# Changing a minibinder against a DUF507 family protein

The target is a DUF507 family protein from a Deltaproteobacteria bacterium.

Target sequence: MRLYKSKVPRIADEIVNDLVTEGMIEIDEESEDSDVKAGIEAILMEYIRMDQRLSEQTKDHLAQRAYDHREFRKIKQTLADRKNFGIGDEMLDYLTNQIISWFMVTPHVAEVFAEDHELRRRMVQIFRRHLDVDVTLDREVRARLKNLEEGTLQWEIEYDRVLRELKRKRGIA

Starting binder sequence: MLTEEEKDRDFLDLVLALMAYREGRKTFDEAVRYAEERGVEDAPSLLAAAVRGGIDVLMRYYAR

Folding the sequences together gives this model.
């Protein structure tokens, strides 16, 4: 699963609206919903930057050691684990933990009325609504990438490029 | 004392060496030399520990 920059504003907005409407967080009297939205957006944008930096660091390291592109995904995951940075299947747990931790310290959130696992469950549903790839579309992208080995940097770049192209051609934003 | 960037570099070189050894592309001595040539200190001891205990050993070592 991947976090796309284009999805950041809507995901942040839906999280704030859902958690406030459900009575799980209370926004400070001197703050606005938009202040909490901006904090969540910052967390999501920082994640994107850190993931890009991690990919670049992995790529540069492998390039210096004789271009073993088959190891890109494995080495990136290993480096992420060393840095306590959740990628792939760990992304949503990482992001929800970052948001919950921020709620506990920001002056914009006056109270948190829900357990961490309740907050996480609702936020994960919101993330999945925006970030899950339709099974049919994923299958079509993979069919076009048959000649590339999954787990390589080239495969990762081409998956995203082809996915965006197919969405554009079909009028799916 | 290693910087975080130097720790990342040495950690990754040991991971590559460990993978090459476990996949049969290098003998243990070849994997050690690979890491030593790239400046990894204590490569024989670290690689031996990682062969026994996995990448988790290296993660704990470089977290200090």
């Amino acid at each position: 699963m991947r976090l796309y920059k284009s999805k950041v504003p809507r995901i942040a907005d839906e999280i704030v609206n859902d958690l406030v409407t459900e009575g799980m967080i209370e926004i400070d009297e001197e703050s606005e919903d938009s202040d909490v939205k901006a904090g969540i957006e910052a967390i999501l944008m920082e994640y994107i930057r850190m993931d890009q930096r991690l990919s670049e660091q992995t790529k540069d390291h492998l390039a210096q050691r004789a271009y073993d592109h088959r190891e890109f995904r494995k080495i990136k995951q290993t480096l992420a684990d060393r840095k306590n940075f959740g990628i792939g299947d760990e992304m949503l747990d990482y992001l929800t933990n970052q948001i919950i931790s921020w709620f506990m310290v920001t002056p914009h959130v006056a109270e948190v009325f829900a357990e961490d696992h309740e907050l996480r469950r609702r936020m994960v549903q919101i993330f999945r609504r925006h970030l899950d790839v339709d099974v049919t579309l994923d299958r079509e992208v993979r069919a076009r990438l048959k000649n590339l080995e999954e787990g390589t940097l080239q495969w990762e770049i081409e998956y995203d490029r082809v996915l965006r192209e197919l969405k554009r051609k079909r009028g799916i934003a | 004392m290693l910087t975080e960037e130097e720790k990342d570099r040495d950690f990754l070189d040991l991971v590559l060496a460990l993978m090459a050894y476990r996949e049969g592309r290098k003998t243990f001595d070849e994997a050690v030399r690979y890491a030593e040539e790239r400046g990894v200190e204590d490569a024989p001891s670290l690689l031996a520990a990682a062969v026994r205990g996995g990448i988790d050993v290296l993660m704990r070592y470089y977290a200090r």

All structures and outcomes here are computational predictions, and none was measured.

## Trial 1: L16F

With L16F, predicted binding was much weaker than for the starting design, which served as the template. Leu16, on the binder's first helix, had nestled against the target's Leu62 and Ile75. Phenylalanine is also hydrophobic, but the variant could not be placed reliably on the target, perhaps because its rigid ring was too bulky for the site.

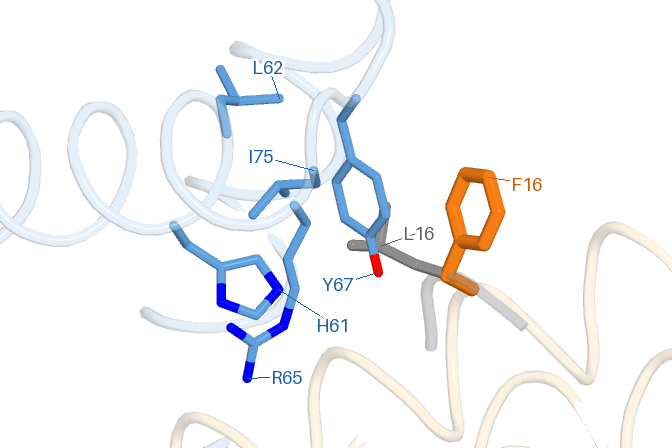
L16F beside target Leu62 and Ile75, with the old side chain in gray, the new one in orange and target residues in blue. Only one of the repeated predictions is pictured each time, with dashes for its possible hydrogen bonds; the discussion ignores those that don't recur across predictions.

## Trial 2: D13E

D13E weakened predicted binding sharply. On the first helix, Asp13 had made a hydrogen bond to target His61 and a salt bridge with target Arg65. Glutamate keeps the charge but is one methylene longer, and no dependable binding arrangement emerged. These partners may need the carboxylate at aspartate's shorter reach.

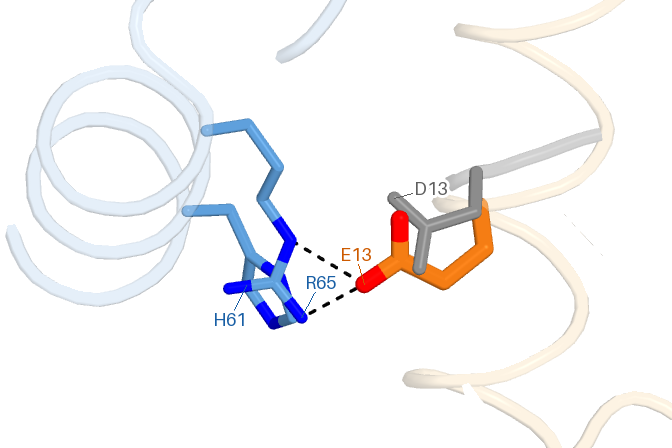
D13E with target His61 and Arg65.

## Trial 3: D13R

Predicted binding was also far weaker with D13R, and the binder's placement was uncertain. The change replaced the acid that paired with target His61 and Arg65 with a long, positive side chain, plausibly turning attraction to Arg65 into repulsion.

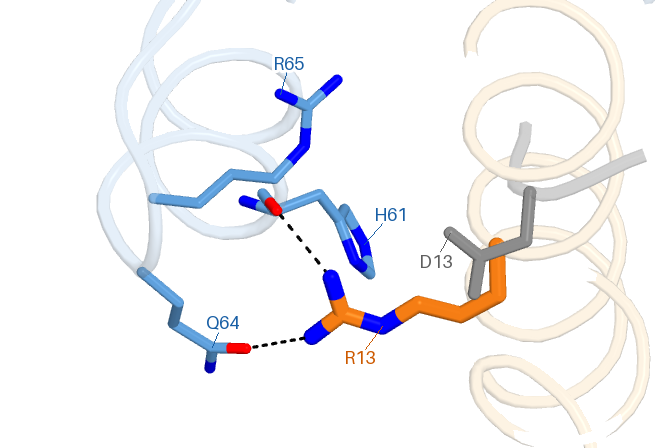
D13R with target His61, Gln64 and Arg65.

## Trial 4: D8E

D8E brought a large drop in predicted binding. Asp8, on the first helix, had hydrogen-bonded to target Gln57, touched Leu79 and formed salt bridges with Arg82 and Lys83. Glu8 kept Leu79 and Lys83, but lost Arg82 and hydrogen-bonded to His61 in place of Gln57.

Elsewhere, binder Leu12 lost target Ile75, and binder Tyr62 lost its backbone hydrogen bond to Arg82. New salt bridges, from binder Glu23 to target Lys74 and binder Arg25 to target Glu71, did not compensate. The longer acid seems to have shifted the whole fit.

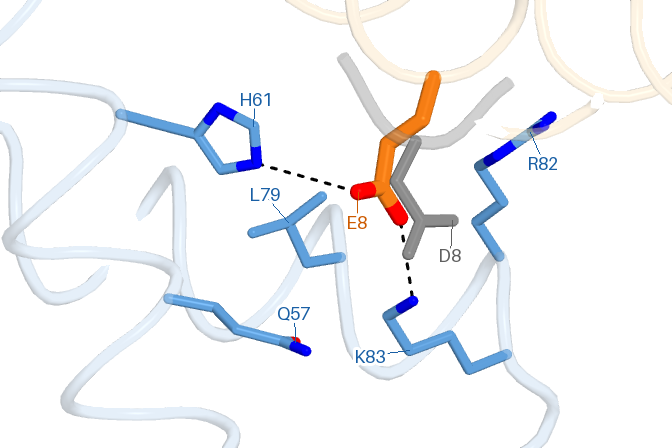
D8E with target Gln57, His61, Leu79, Arg82 and Lys83.

## Trial 5: E23W

The E23W variant was predicted to bind much more weakly. Glu23, late in the first helix, had sat near the target's like-charged Glu71. Tryptophan removed that potential repulsion, yet left no trustworthy model of the complex. The contacts do not explain why, though a large aromatic ring may suit this charged patch poorly.

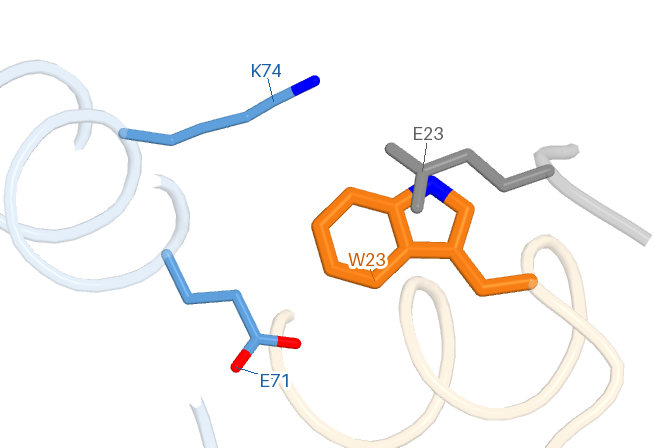
E23W with target Glu71 and Lys74.

## Trial 6: L12T/M59R

Together, L12T/M59R made predicted binding far weaker. Binder Leu12 had rested among target His61, Ile75 and Leu79, while Met59, on the fourth helix, lay against target Asp81 and Arg82. The variant had no reliable docking position. Threonine offers less hydrophobic surface, and arginine brings positive charge near Arg82, so either change could have been responsible.

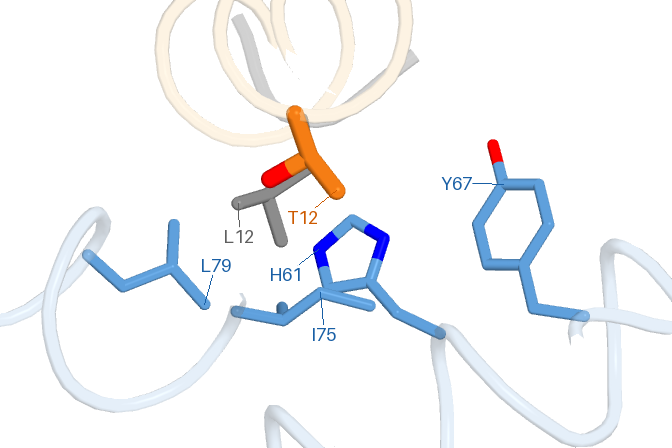
L12T with target His61, Tyr67, Ile75 and Leu79.

## Trial 7: I55L

I55L left predicted binding about the same. Ile55, on the fourth helix, had touched target Thr78, and leucine did likewise. This peripheral contact apparently tolerated either branching pattern. The change was not kept.

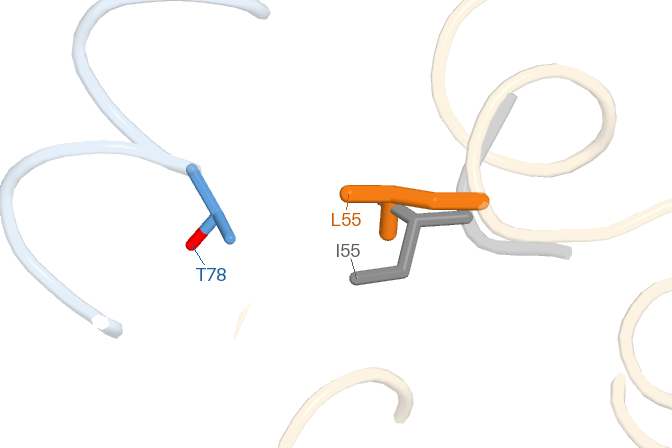
I55L with target Thr78.

## Trial 8: E4A/L16I

Predicted binding weakened with E4A/L16I. Glu4, near the start of the first helix, had formed a salt bridge with target Arg82, which alanine only grazed. Ile16 kept target Ile75 but exchanged Leu62 for Tyr67. Binder Arg9 gained contact with target Arg65, and binder Glu23 paired with target Lys74. The missing acid, the altered packing or both could account for the decline.

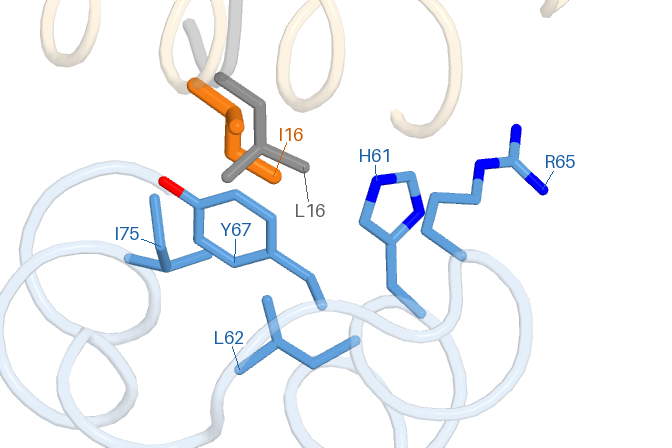
L16I with target His61, Leu62, Arg65, Tyr67 and Ile75.

## Trial 9: M59L

M59L strengthened predicted binding and became the new template. Like methionine, Leu59 lay against target Asp81 and Arg82, so its partners alone do not explain the gain. Charged side chains have nonpolar stems, and the more compact, less flexible leucine may have fitted against these at a lower cost in mobility.

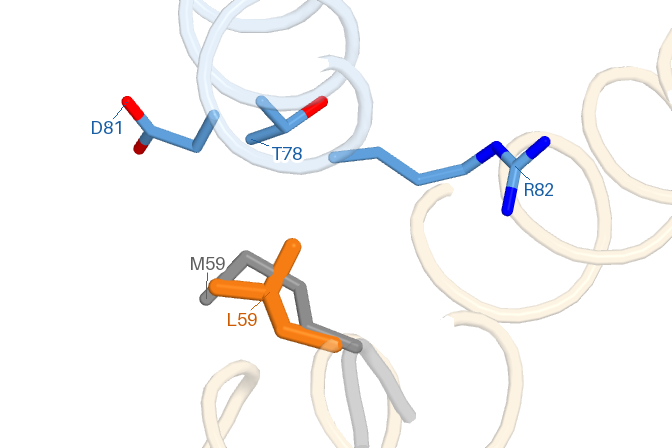
M59L with target Thr78, Asp81 and Arg82.

## Trial 10: E4Q

E4Q gave weaker predicted binding than the M59L template. Binder Gln4 still reached target Arg82, but through a hydrogen bond where glutamate had made a salt bridge. Because the two side chains are nearly the same size, this suggests that the negative charge itself mattered.

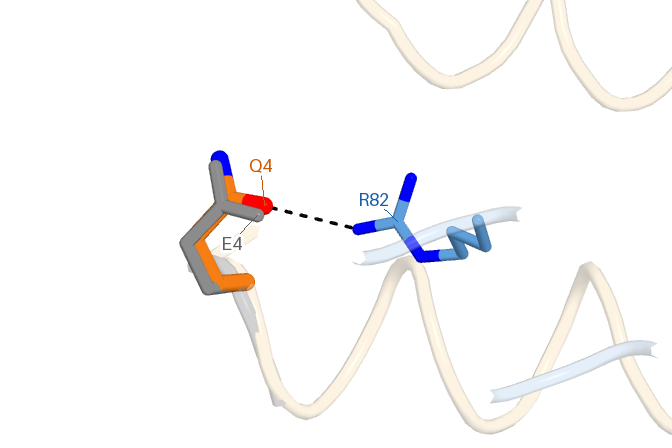
E4Q with target Arg82.

## Trial 11: R9L

Predicted binding fell steeply with R9L. Arg9, on the first helix, had only brushed target His61 and Arg65, whereas leucine pressed against both. Meanwhile Arg25, in a binder loop, lost the hydrogen bond it made to target Tyr67 in this template. Hydrophobic bulk beside the polar partners of binder Asp13 may have disturbed the fit despite the closer contact.

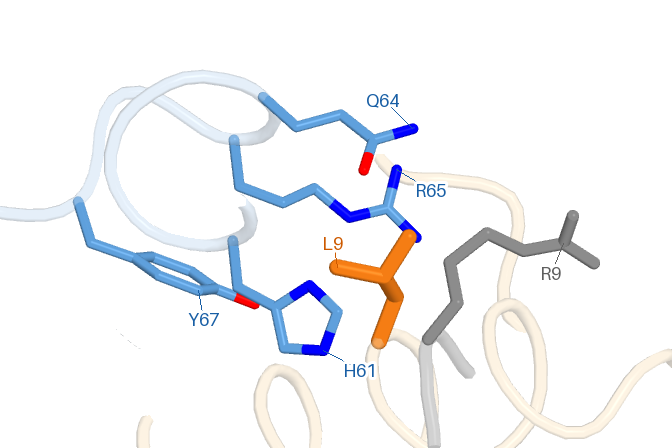
R9L with target His61, Gln64, Arg65 and Tyr67.

## Trial 12: L12M

For L12M, predicted binding was weaker. Binder Met12 retained leucine's target partners, His61, Ile75 and Leu79, but the neighboring packing changed. Binder Val15 gained target Ile75 and binder Leu16 gained target Glu71, while binder Met19 lost Ile75. The unbranched, flexible methionine may have filled this site less snugly.

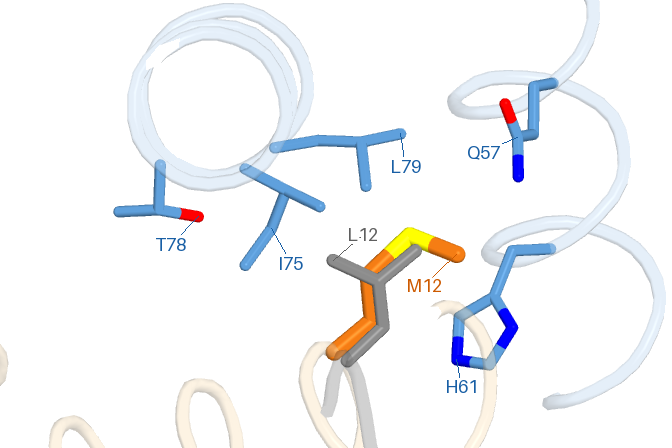
L12M with target Gln57, His61, Ile75, Thr78 and Leu79.

## Trial 13: L12I

L12I made predicted binding much weaker. Isoleucine also touched target His61, Ile75 and Leu79, but binder Met19 lost Ile75 and binder Arg25 lost its hydrogen bond to target Tyr67. Isoleucine branches closer to the backbone than leucine, which may have altered how the helix sat. Taken with L12M, this pointed to a need for leucine's particular shape.

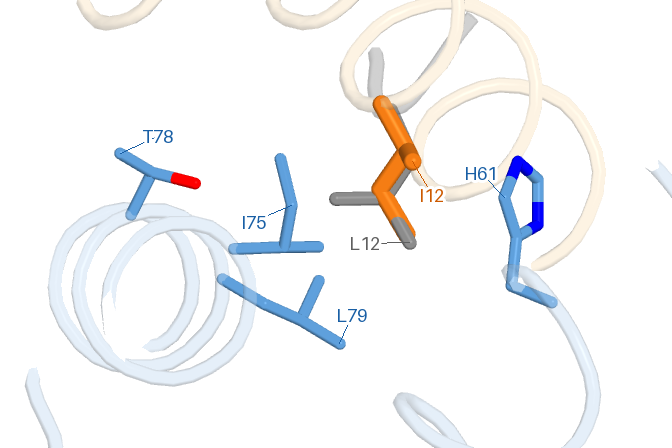
L12I with target His61, Ile75, Thr78 and Leu79.

## Trial 14: L16V

A large loss of predicted binding followed L16V. In this template, binder Leu16 touched target Leu62, Tyr67 and Ile75. Valine kept Tyr67 and Ile75 but lost Leu62, and a new contact between binder Arg9 and target Arg65 did not offset this. Ile16 had also missed Leu62, suggesting that side chains branched near the backbone could not reach it.

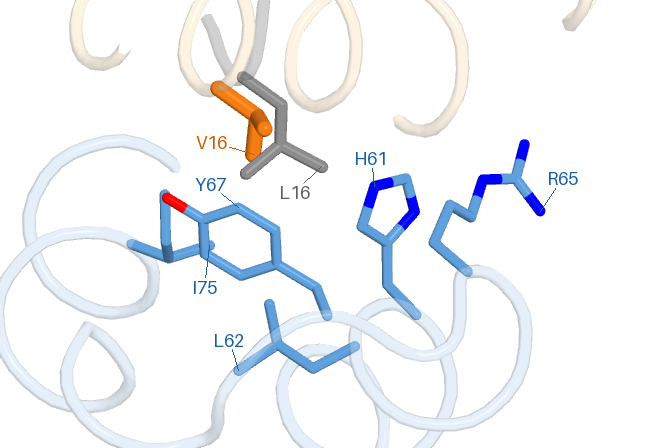
L16V with target His61, Leu62, Arg65, Tyr67 and Ile75.

## Trial 15: D13R

D13R, now made on the M59L template, again gave far weaker predicted binding. Without the aspartate that engaged target His61 and Arg65, the binder's position could not be established. The gain from Leu59 evidently could not offset the charge reversal.

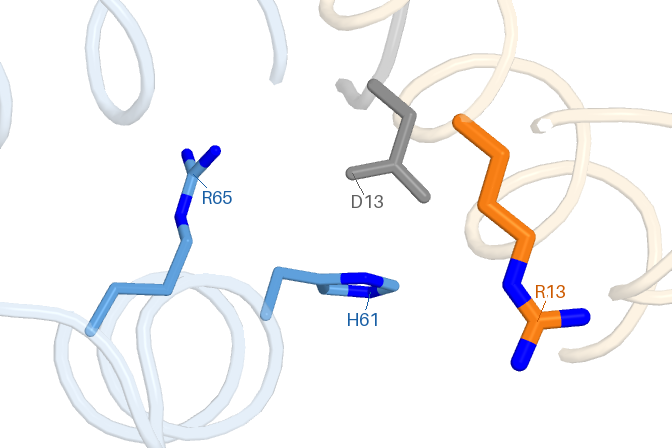
D13R with target His61 and Arg65.

## Trial 16: M1P/P44R

Predicted binding was stronger with M1P/P44R, and both changes joined M59L in the template. Neither position 1, at the binder's N-terminus, nor position 44, in its third helix, touched the target consistently before or after, so contacts offer no explanation. Proline can disrupt helices, and replacing it might have steadied the fold, but neither change was tested alone.

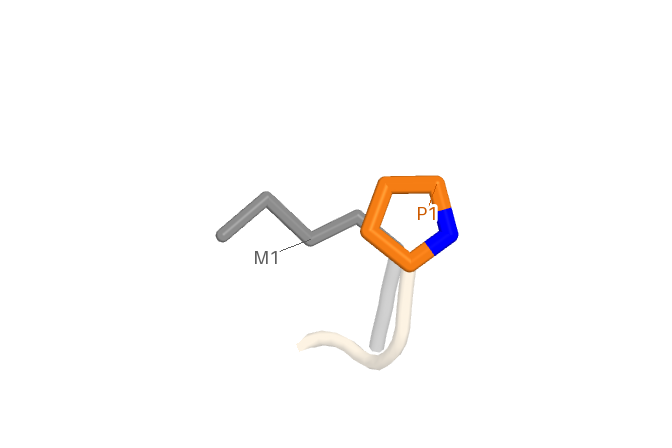
M1P, with no target residue close enough to be drawn.

## Trial 17: L16R

L16R greatly weakened predicted binding, and the variant found no convincing position on the target. Binder Leu16 had occupied the hydrophobic patch formed by target Leu62, Tyr67 and Ile75. Arginine would put a long, charged side chain there, close to target Arg65, which was probably a poor match in both shape and chemistry.

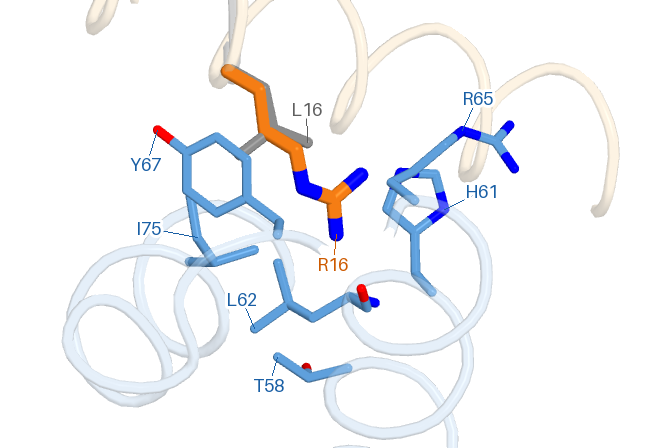
L16R laid onto the earlier design's pose, with target Leu62, Arg65, Tyr67 and Ile75.

## Trial 18: R38H

With R38H, predicted binding grew stronger, and the change was kept. Arg38, on the binder's second helix, had held a positive charge near target Arg65. Histidine, shorter and mostly uncharged at neutral pH, settled against that arginine instead. The gain likely came from exchanging repulsion for a close contact.

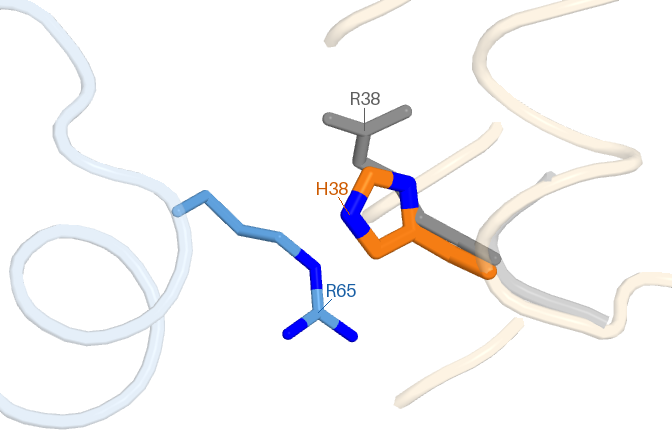
R38H with target Arg65.

## The final design

The best design carried M1P/R38H/P44R/M59L. Its interface was modelled with confidence, and its predicted binding was much stronger than that of the starting design.

Final binder sequence: PLTEEEKDRDFLDLVLALMAYREGRKTFDEAVRYAEEHGVEDARSLLAAAVRGGIDVLLRYYAR

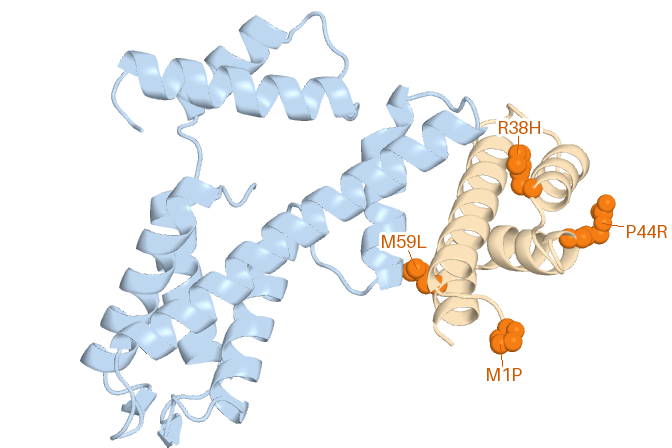
The final complex, with the target in pale blue, the binder in pale orange and side chains that differ from the start as orange spheres.

## What this target wants from a binder

The predictions favored a binder whose first helix presented a hydrophobic stripe flanked by acids. Leucine was preferred at position 12, against target His61 and Leu79, and at position 16, against target Leu62, Arg65, Tyr67 and Ile75. Even similar hydrophobic residues weakened predicted binding at these positions. Binder Phe11, Val15 and Met19 extended the stripe over target Glu71, Lys74, Ile75, Thr78 and Arg82, though they were never varied.

Among the acids, the predictions favored short aspartates at position 8, for target Gln57, Arg82 and Lys83, and at position 13, for target His61 and Arg65. At position 4, charged glutamate suited target Arg82 better than neutral glutamine.

Around the edges, they favored Leu59 against target Asp81 and Arg82, and His38 against target Arg65. The final model also included hydrogen bonds from binder Arg25 to target Tyr67 and, through the backbone, from binder Tyr62 to target Arg82. Position 55 accepted isoleucine or leucine, while Pro1 and Arg44 helped as a pair without steady target contact.

The predictions argued against lengthening either aspartate, reshaping either central leucine, or placing arginine at position 13, 16 or 38, near target Arg65. They also disfavored leucine at position 9 and tryptophan at position 23, so an added contact or a removed like charge was not enough on its own.